Minibinder variants against a Bacillaceae RelE/ParE family toxin

The target is a type II toxin-antitoxin system RelE/ParE family toxin from Bacillaceae, possibly a single domain of it.

Target sequence: MLDILYYADGRGRQPVYEWIQHIEKHEKSVYRKFYQLQLMLRENGKYIQSGEIKRKDVKKLKGTDMWQLRVNENRVLFFYYSNNAIVFTNQFQKKQNETPKNEIQRAETRKEEWLQNNQS

Starting binder sequence: SMTPADKKKLRRVSEEQQEKLSVIAAANKQAAKDGKITKDQADLLNLDAQQIAMKIVRTLRKKLEQ

Modelled complex:
Amino acid sequence: MLDILYYADGRGRQPVYEWIQHIEKHEKSVYRKFYQLQLMLRENGKYIQSGEIKRKDVKKLKGTDMWQLRVNENRVLFFYYSNNAIVFTNQFQKKQNETPKNEIQRAETRKEEWLQNNQS
Amino acid sequence: SMTPADKKKLRRVSEEQQEKLSVIAAANKQAAKDGKITKDQADLLNLDAQQIAMKIVRTLRKKLEQ
Repeated sequence: MLDILYYADGRGRQPVYEWIQHIEKHEKSVYRKFYQLQLMLRENGKYIQSGEIKRKDVKKLKGTDMWQLRVNENRVLFFYYSNNAIVFTNQFQKKQNETPKNEIQRAETRKEEWLQNNQS
Repeated sequence: SMTPADKKKLRRVSEEQQEKLSVIAAANKQAAKDGKITKDQADLLNLDAQQIAMKIVRTLRKKLEQ
């Protein structure tokens, strides 16, 4: 199984984890769906990465190492780390069909920070 | 370990489950629009269907890995 990890900034704030706390209180349908999808990624994430399991709500973003998970109107970006984890970097709500370039850049910046800070 | 044929079968079954989930979600959305169920009932039915699909794919994957 893969570990589910959340990006934390230099002050220890975890934007995706804070979003989870928000939806748990205020958007229970989104919370239940994202919880189920996290269990799915724990178990099947490596087979999704390699293409043996297909889902319509998960895709790799072309030209990047970032992946996108769809949760109703929300998008959550993540990357695979060290063959045993995924790391959620940022969440945003869909305003257009395309993933915004600024959200992709944010995810890539957060991935670089994560890799620099988790080299033990 | 999975053979190339096993990997192809797992991919095909996972795609079939996604197509079935899409049909179920469309039906639940229409039923909610028609007032036959609530939006919350439609959401719960969709989560139940997704859980069943996950179990089907998991069972197949474990069988193919044995």

All structures and binding outcomes here are computed predictions, not laboratory measurements.

The first mutant carries R58T in binder helix 2 and is strongly favored by the calculation. R58 forms a salt bridge with target E43, whereas T58 rests against E43 and hydrogen-bonds to target N44. Binder K62 takes over the salt bridge, and binder L47 gains contact with target Q36. The shorter side chain may let the helix sit better without giving up the charge pair. This mutant becomes the parent, the running best on which further replacements are made and judged.

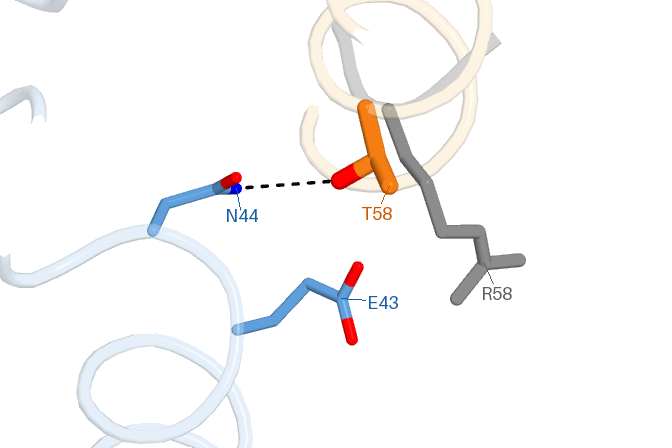
R58T beside target E43 and N44, with the old side chain gray, the new one orange and target residues blue. Dashes in these pictures mark polar contacts in a single prediction; the text counts only contacts that most of the models share.

Q18R with K62Q is predicted to weaken binding greatly. In the parent, Q18 of helix 1 lies against target R55 and K56 and hydrogen-bonds to the K56 backbone, while K62 of helix 2 pairs with target E43. The mutant cannot be placed reliably. Adding a positive charge beside basic residues and removing a salt bridge could each contribute.

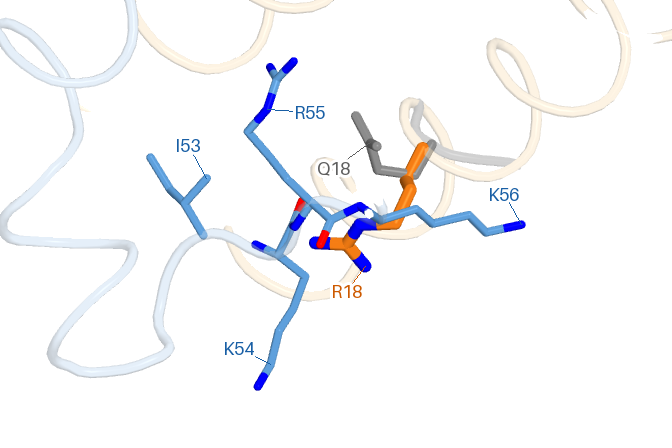
Q18R overlaid on the parent's pose, with target I53, K54, R55 and K56.

With L10H and R61T, predicted binding is sharply reduced. The parent's L10, in helix 1, touches target E52 and I53, and its R61, in helix 2, makes a salt bridge to target E43 and hydrogen bonds to the E43 backbone, N44 and Y47. No dependable pose emerges. Histidine may be too polar and threonine too short, but their effects cannot be separated.

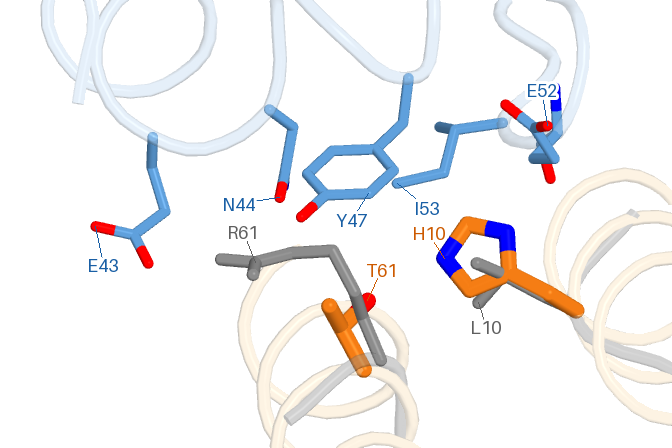
R61T and L10H overlaid on the parent's pose, with target E43, N44, Y47, E52 and I53.

The L10Y and D43S mutant is far inferior by the score. It puts a large ring where leucine meets target E52 and I53, and shortens the helix 2 side chain that hydrogen-bonds to target S29. Its placement is uncertain, so crowding at binder position 10 is only a possible cause.

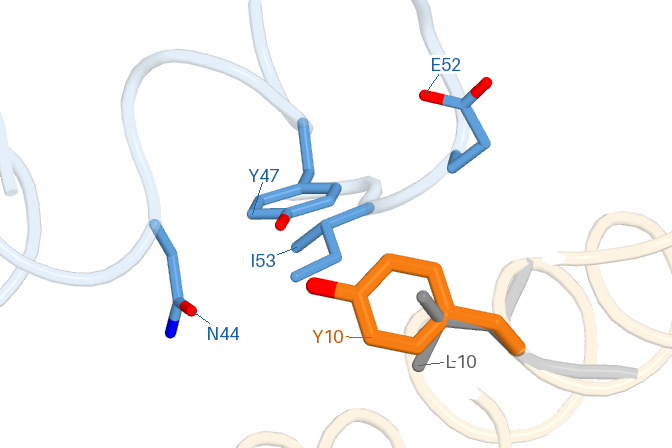
L10Y overlaid on the parent's pose, with target N44, Y47, E52 and I53.

Together, E15Q and Q18Y in helix 1 are predicted to destabilize the complex severely. Binder E15 lies against target K54, and Q18 hydrogen-bonds to the target backbone at K56. The new contacts cannot be assigned with confidence. Plausibly this basic loop prefers an acidic neighbor, or tyrosine cannot reproduce the bond made by glutamine.

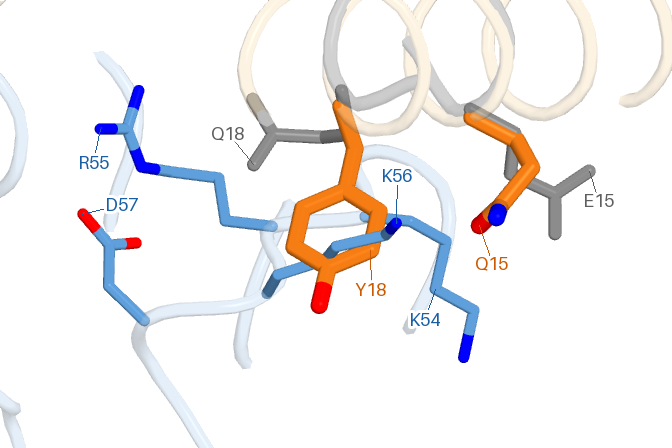
Q18Y and E15Q on the parent's pose, with target K54, R55, K56 and D57.

D43H with L44F, in helix 2, is heavily disfavored by the calculation. Binder H43 still touches target S29, though its hydrogen bond now goes to the backbone, and F44 meets target R32 as leucine does. These similar contacts do not explain so large a drop. Lost negative charge or added bulk near the basic R32 may matter.

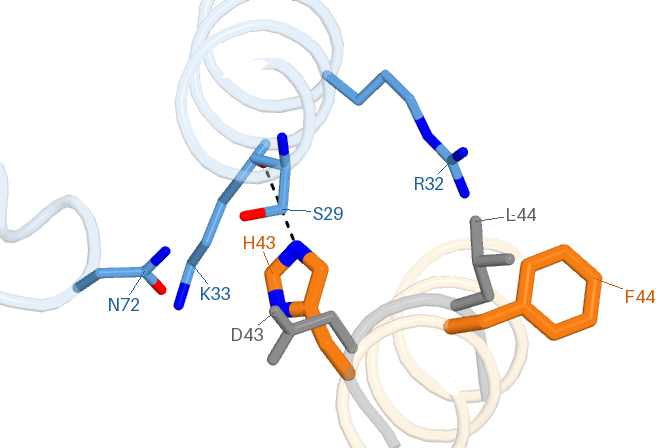
D43H and L44F with target S29, R32, K33 and N72.

The single replacement L45M greatly reduces predicted binding. L45, in binder helix 2, has no persistent contact with the target, yet the mutant has no well-defined bound position. Contacts offer no explanation, although the leucine may support the binder's own fold.

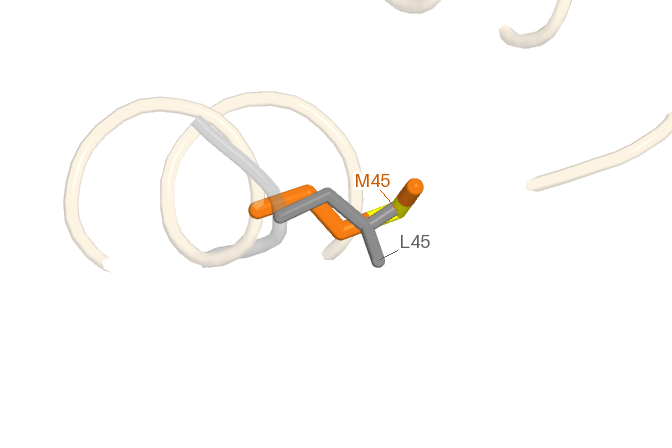
L45M on the parent's pose, with no target residue near enough to draw.

Combining L10E and M54I is predicted to weaken binding by a wide margin. Both positions make nonpolar contacts in the parent, L10 with target I53 and M54 of helix 2 with target M40. The mutant does not dock convincingly. Glutamate could be repelled by target E52, and branched isoleucine may fit less well than flexible methionine.

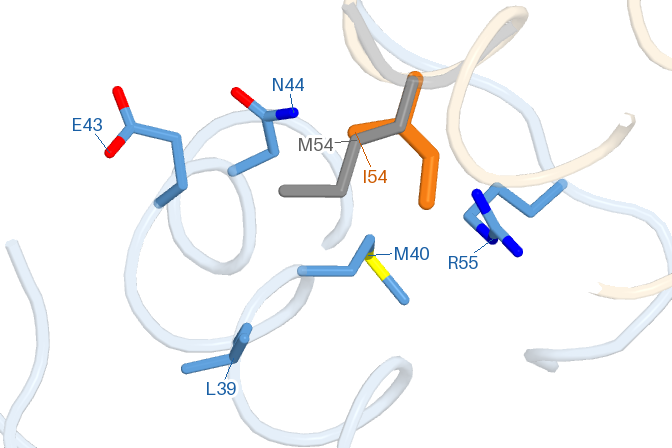
M54I on the parent's pose, with target L39, M40, E43, N44 and R55.

L10Y alone is strongly disfavored by the calculation. Leucine's fit against target E52 and I53 gives way to an uncertain pose. This replacement is therefore enough to account for the earlier result with D43S, whose own effect remains unknown. A need for a compact aliphatic side chain would also fit the histidine and glutamate mutants.

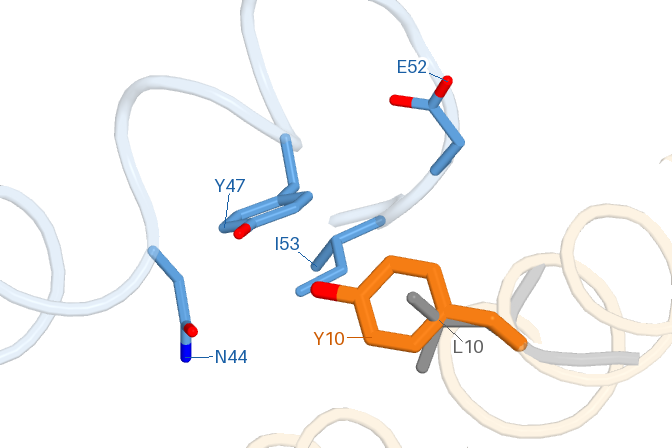
L10Y alone on the parent's pose, with target N44, Y47, E52 and I53.

For R11A with S14L, in helix 1, predicted binding is much reduced. Binder R11 shares a backbone hydrogen bond with target E52 and lies against K54 despite their like charges. Binder S14 touches target I53 and hydrogen-bonds to the K54 backbone. The mutant's contacts are unresolved, but leucine lacks the hydroxyl and may crowd the loop, while alanine offers little surface to pack.

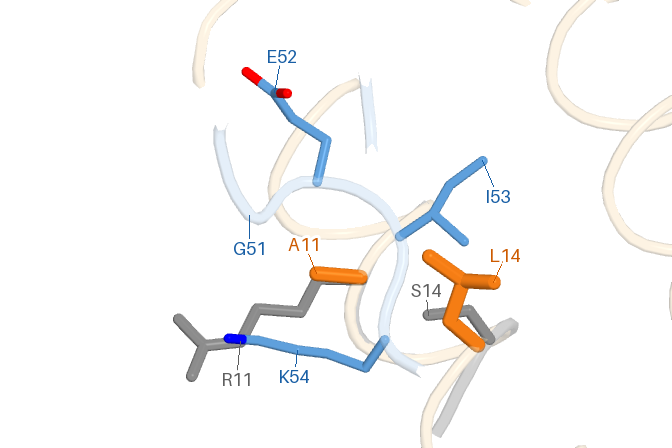
S14L and R11A on the parent's pose, with target G51, E52, I53 and K54.

Q50D with Q51A, in helix 2, is predicted to stabilize the complex. The two glutamines only graze target K33 and Q36, respectively. Binder D50 forms a salt bridge with target R55, although it also sits near the like-charged D57. A51 stays marginal, and binder M54 gains contact with target Q36. The new charge pair is a plausible cause, but neither replacement is tested alone. Both are carried forward with R58T in the new parent.

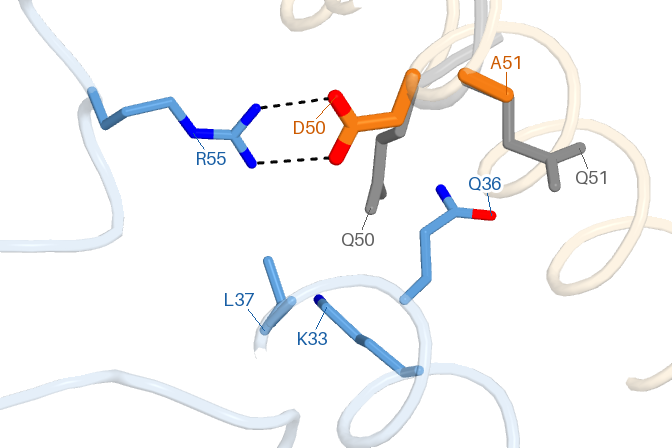
Q50D and Q51A with target K33, Q36, L37 and R55.

S22E and D43T leave predicted binding essentially unchanged. In helix 1, E22 turns serine's hydrogen bond to target K56 into a salt bridge, but binder E19 loses its own bridge to that lysine. T43 trades a hydrogen bond to target S29 for one to N72 and touches S29 and K33, while binder D40 and L44 also reach S29. The exchanges appear to cancel, and the parent is kept.

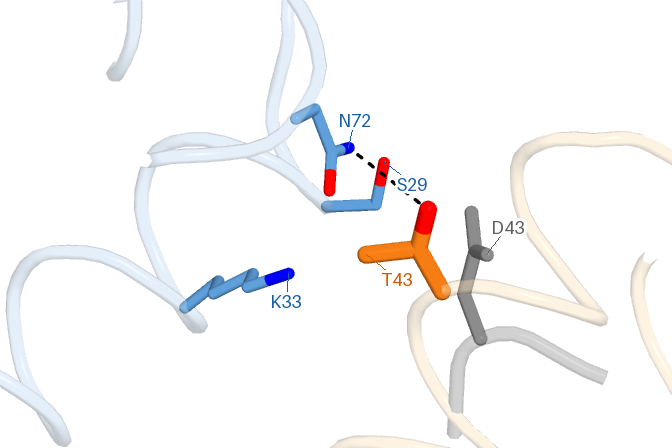
D43T with target S29, K33 and N72.

R61Q is about level with the parent by the score. Glutamine gives up the salt bridge to target E43 but retains the hydrogen bonds to the E43 backbone and N44 and the contact with Y47. Elsewhere, binder K7 loses its bridge to target E52, and binder M54 shifts from target Q36 to L39. Reach and hydrogen bonding seem to matter more than charge at position 61. The replacement is not retained.

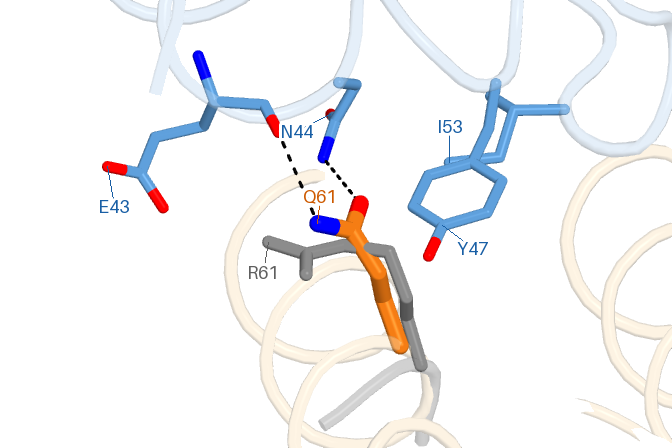
R61Q with target E43, N44, Y47 and I53.

The calculation neither favors nor disfavors E65D, at the end of helix 2. Aspartate still hydrogen-bonds to target Y47 but no longer lies against it, and binder M54 loses touch with target Q36. That packing appears dispensable, and the parent stands.

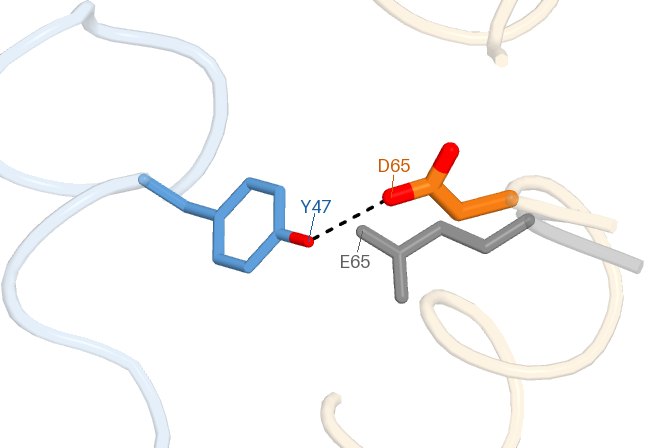
E65D with target Y47.

R11K with L47D makes little difference to predicted binding. K11 preserves the backbone bond to target E52 and the contact with K54, though not the packing against E52. In helix 2, L47 lies across target R32, K33 and Q36, whereas D47 forms salt bridges with R32 and K33 and keeps its backbone bond to Q36. Binder D50 also gains a bridge to K33. Charge pairing may compensate for the lost packing, and neither replacement is adopted.

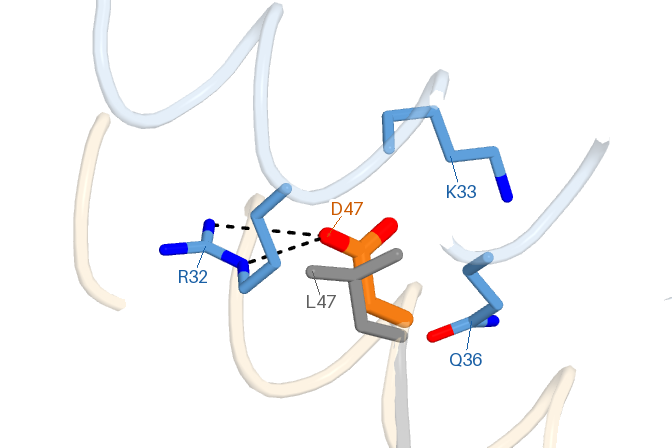
L47D with target R32, K33 and Q36.

D43Q with R61K is predicted neither to strengthen nor to weaken binding appreciably. Q43 touches target S29 and moves the hydrogen bond to its backbone, and K61 reproduces arginine's contacts with target E43, N44 and Y47. Binder K7 and K62 lose their salt bridges to target E52 and E43. Both new side chains seem adequate substitutes, and the parent stays.

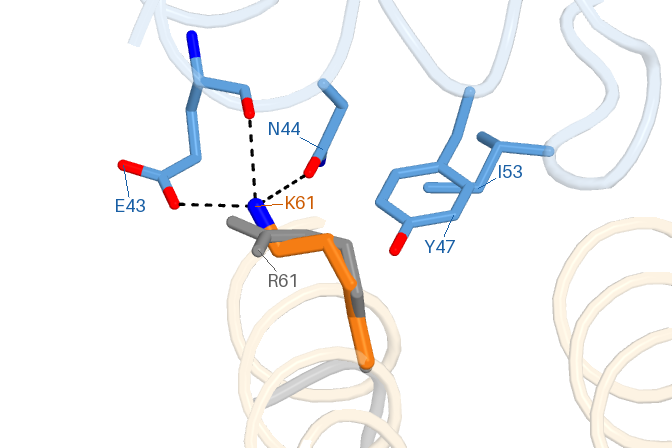
R61K with target E43, N44, Y47 and I53.

The best design overall carries R58T, Q50D and Q51A. Its predicted binding is greatly improved over the start, and its interface is modelled with confidence.

Final binder sequence: SMTPADKKKLRRVSEEQQEKLSVIAAANKQAAKDGKITKDQADLLNLDADAIAMKIVTTLRKKLEQ

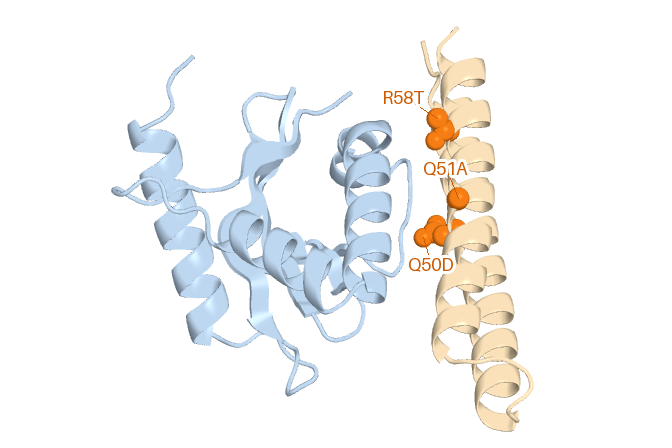
The final complex, with the target pale blue, the binder pale orange and the side chains changed by R58T, Q50D and Q51A as orange spheres.

Along the target loop from E52 to K56, the predictions favor a helix 1 with leucine at position 10, and with the small S14 and the amide of Q18 hydrogen-bonding to the loop's backbone. The evidence for those two polar residues comes only from paired replacements. An acid at either binder position 19 or 22 can pair with target K56.

On helix 2, the predictions favor threonine over arginine at 58, facing target E43 and N44, and aspartate at 50, facing target R55, together with alanine at 51. Binder position 61 accepts long hydrogen-bond donors (arginine, lysine or glutamine), 47 accepts leucine or aspartate, and 65 takes either acid. Binder M54, against target M40, is safest left in place.

The clearest replacements to avoid are L10Y and L45M, even though position 45 has no steady target contact. Polar residues at 10, bulkier ones at 14 or 18, threonine at 61 and rings at 43 and 44 also call for caution, although each is disfavored only as part of a pair.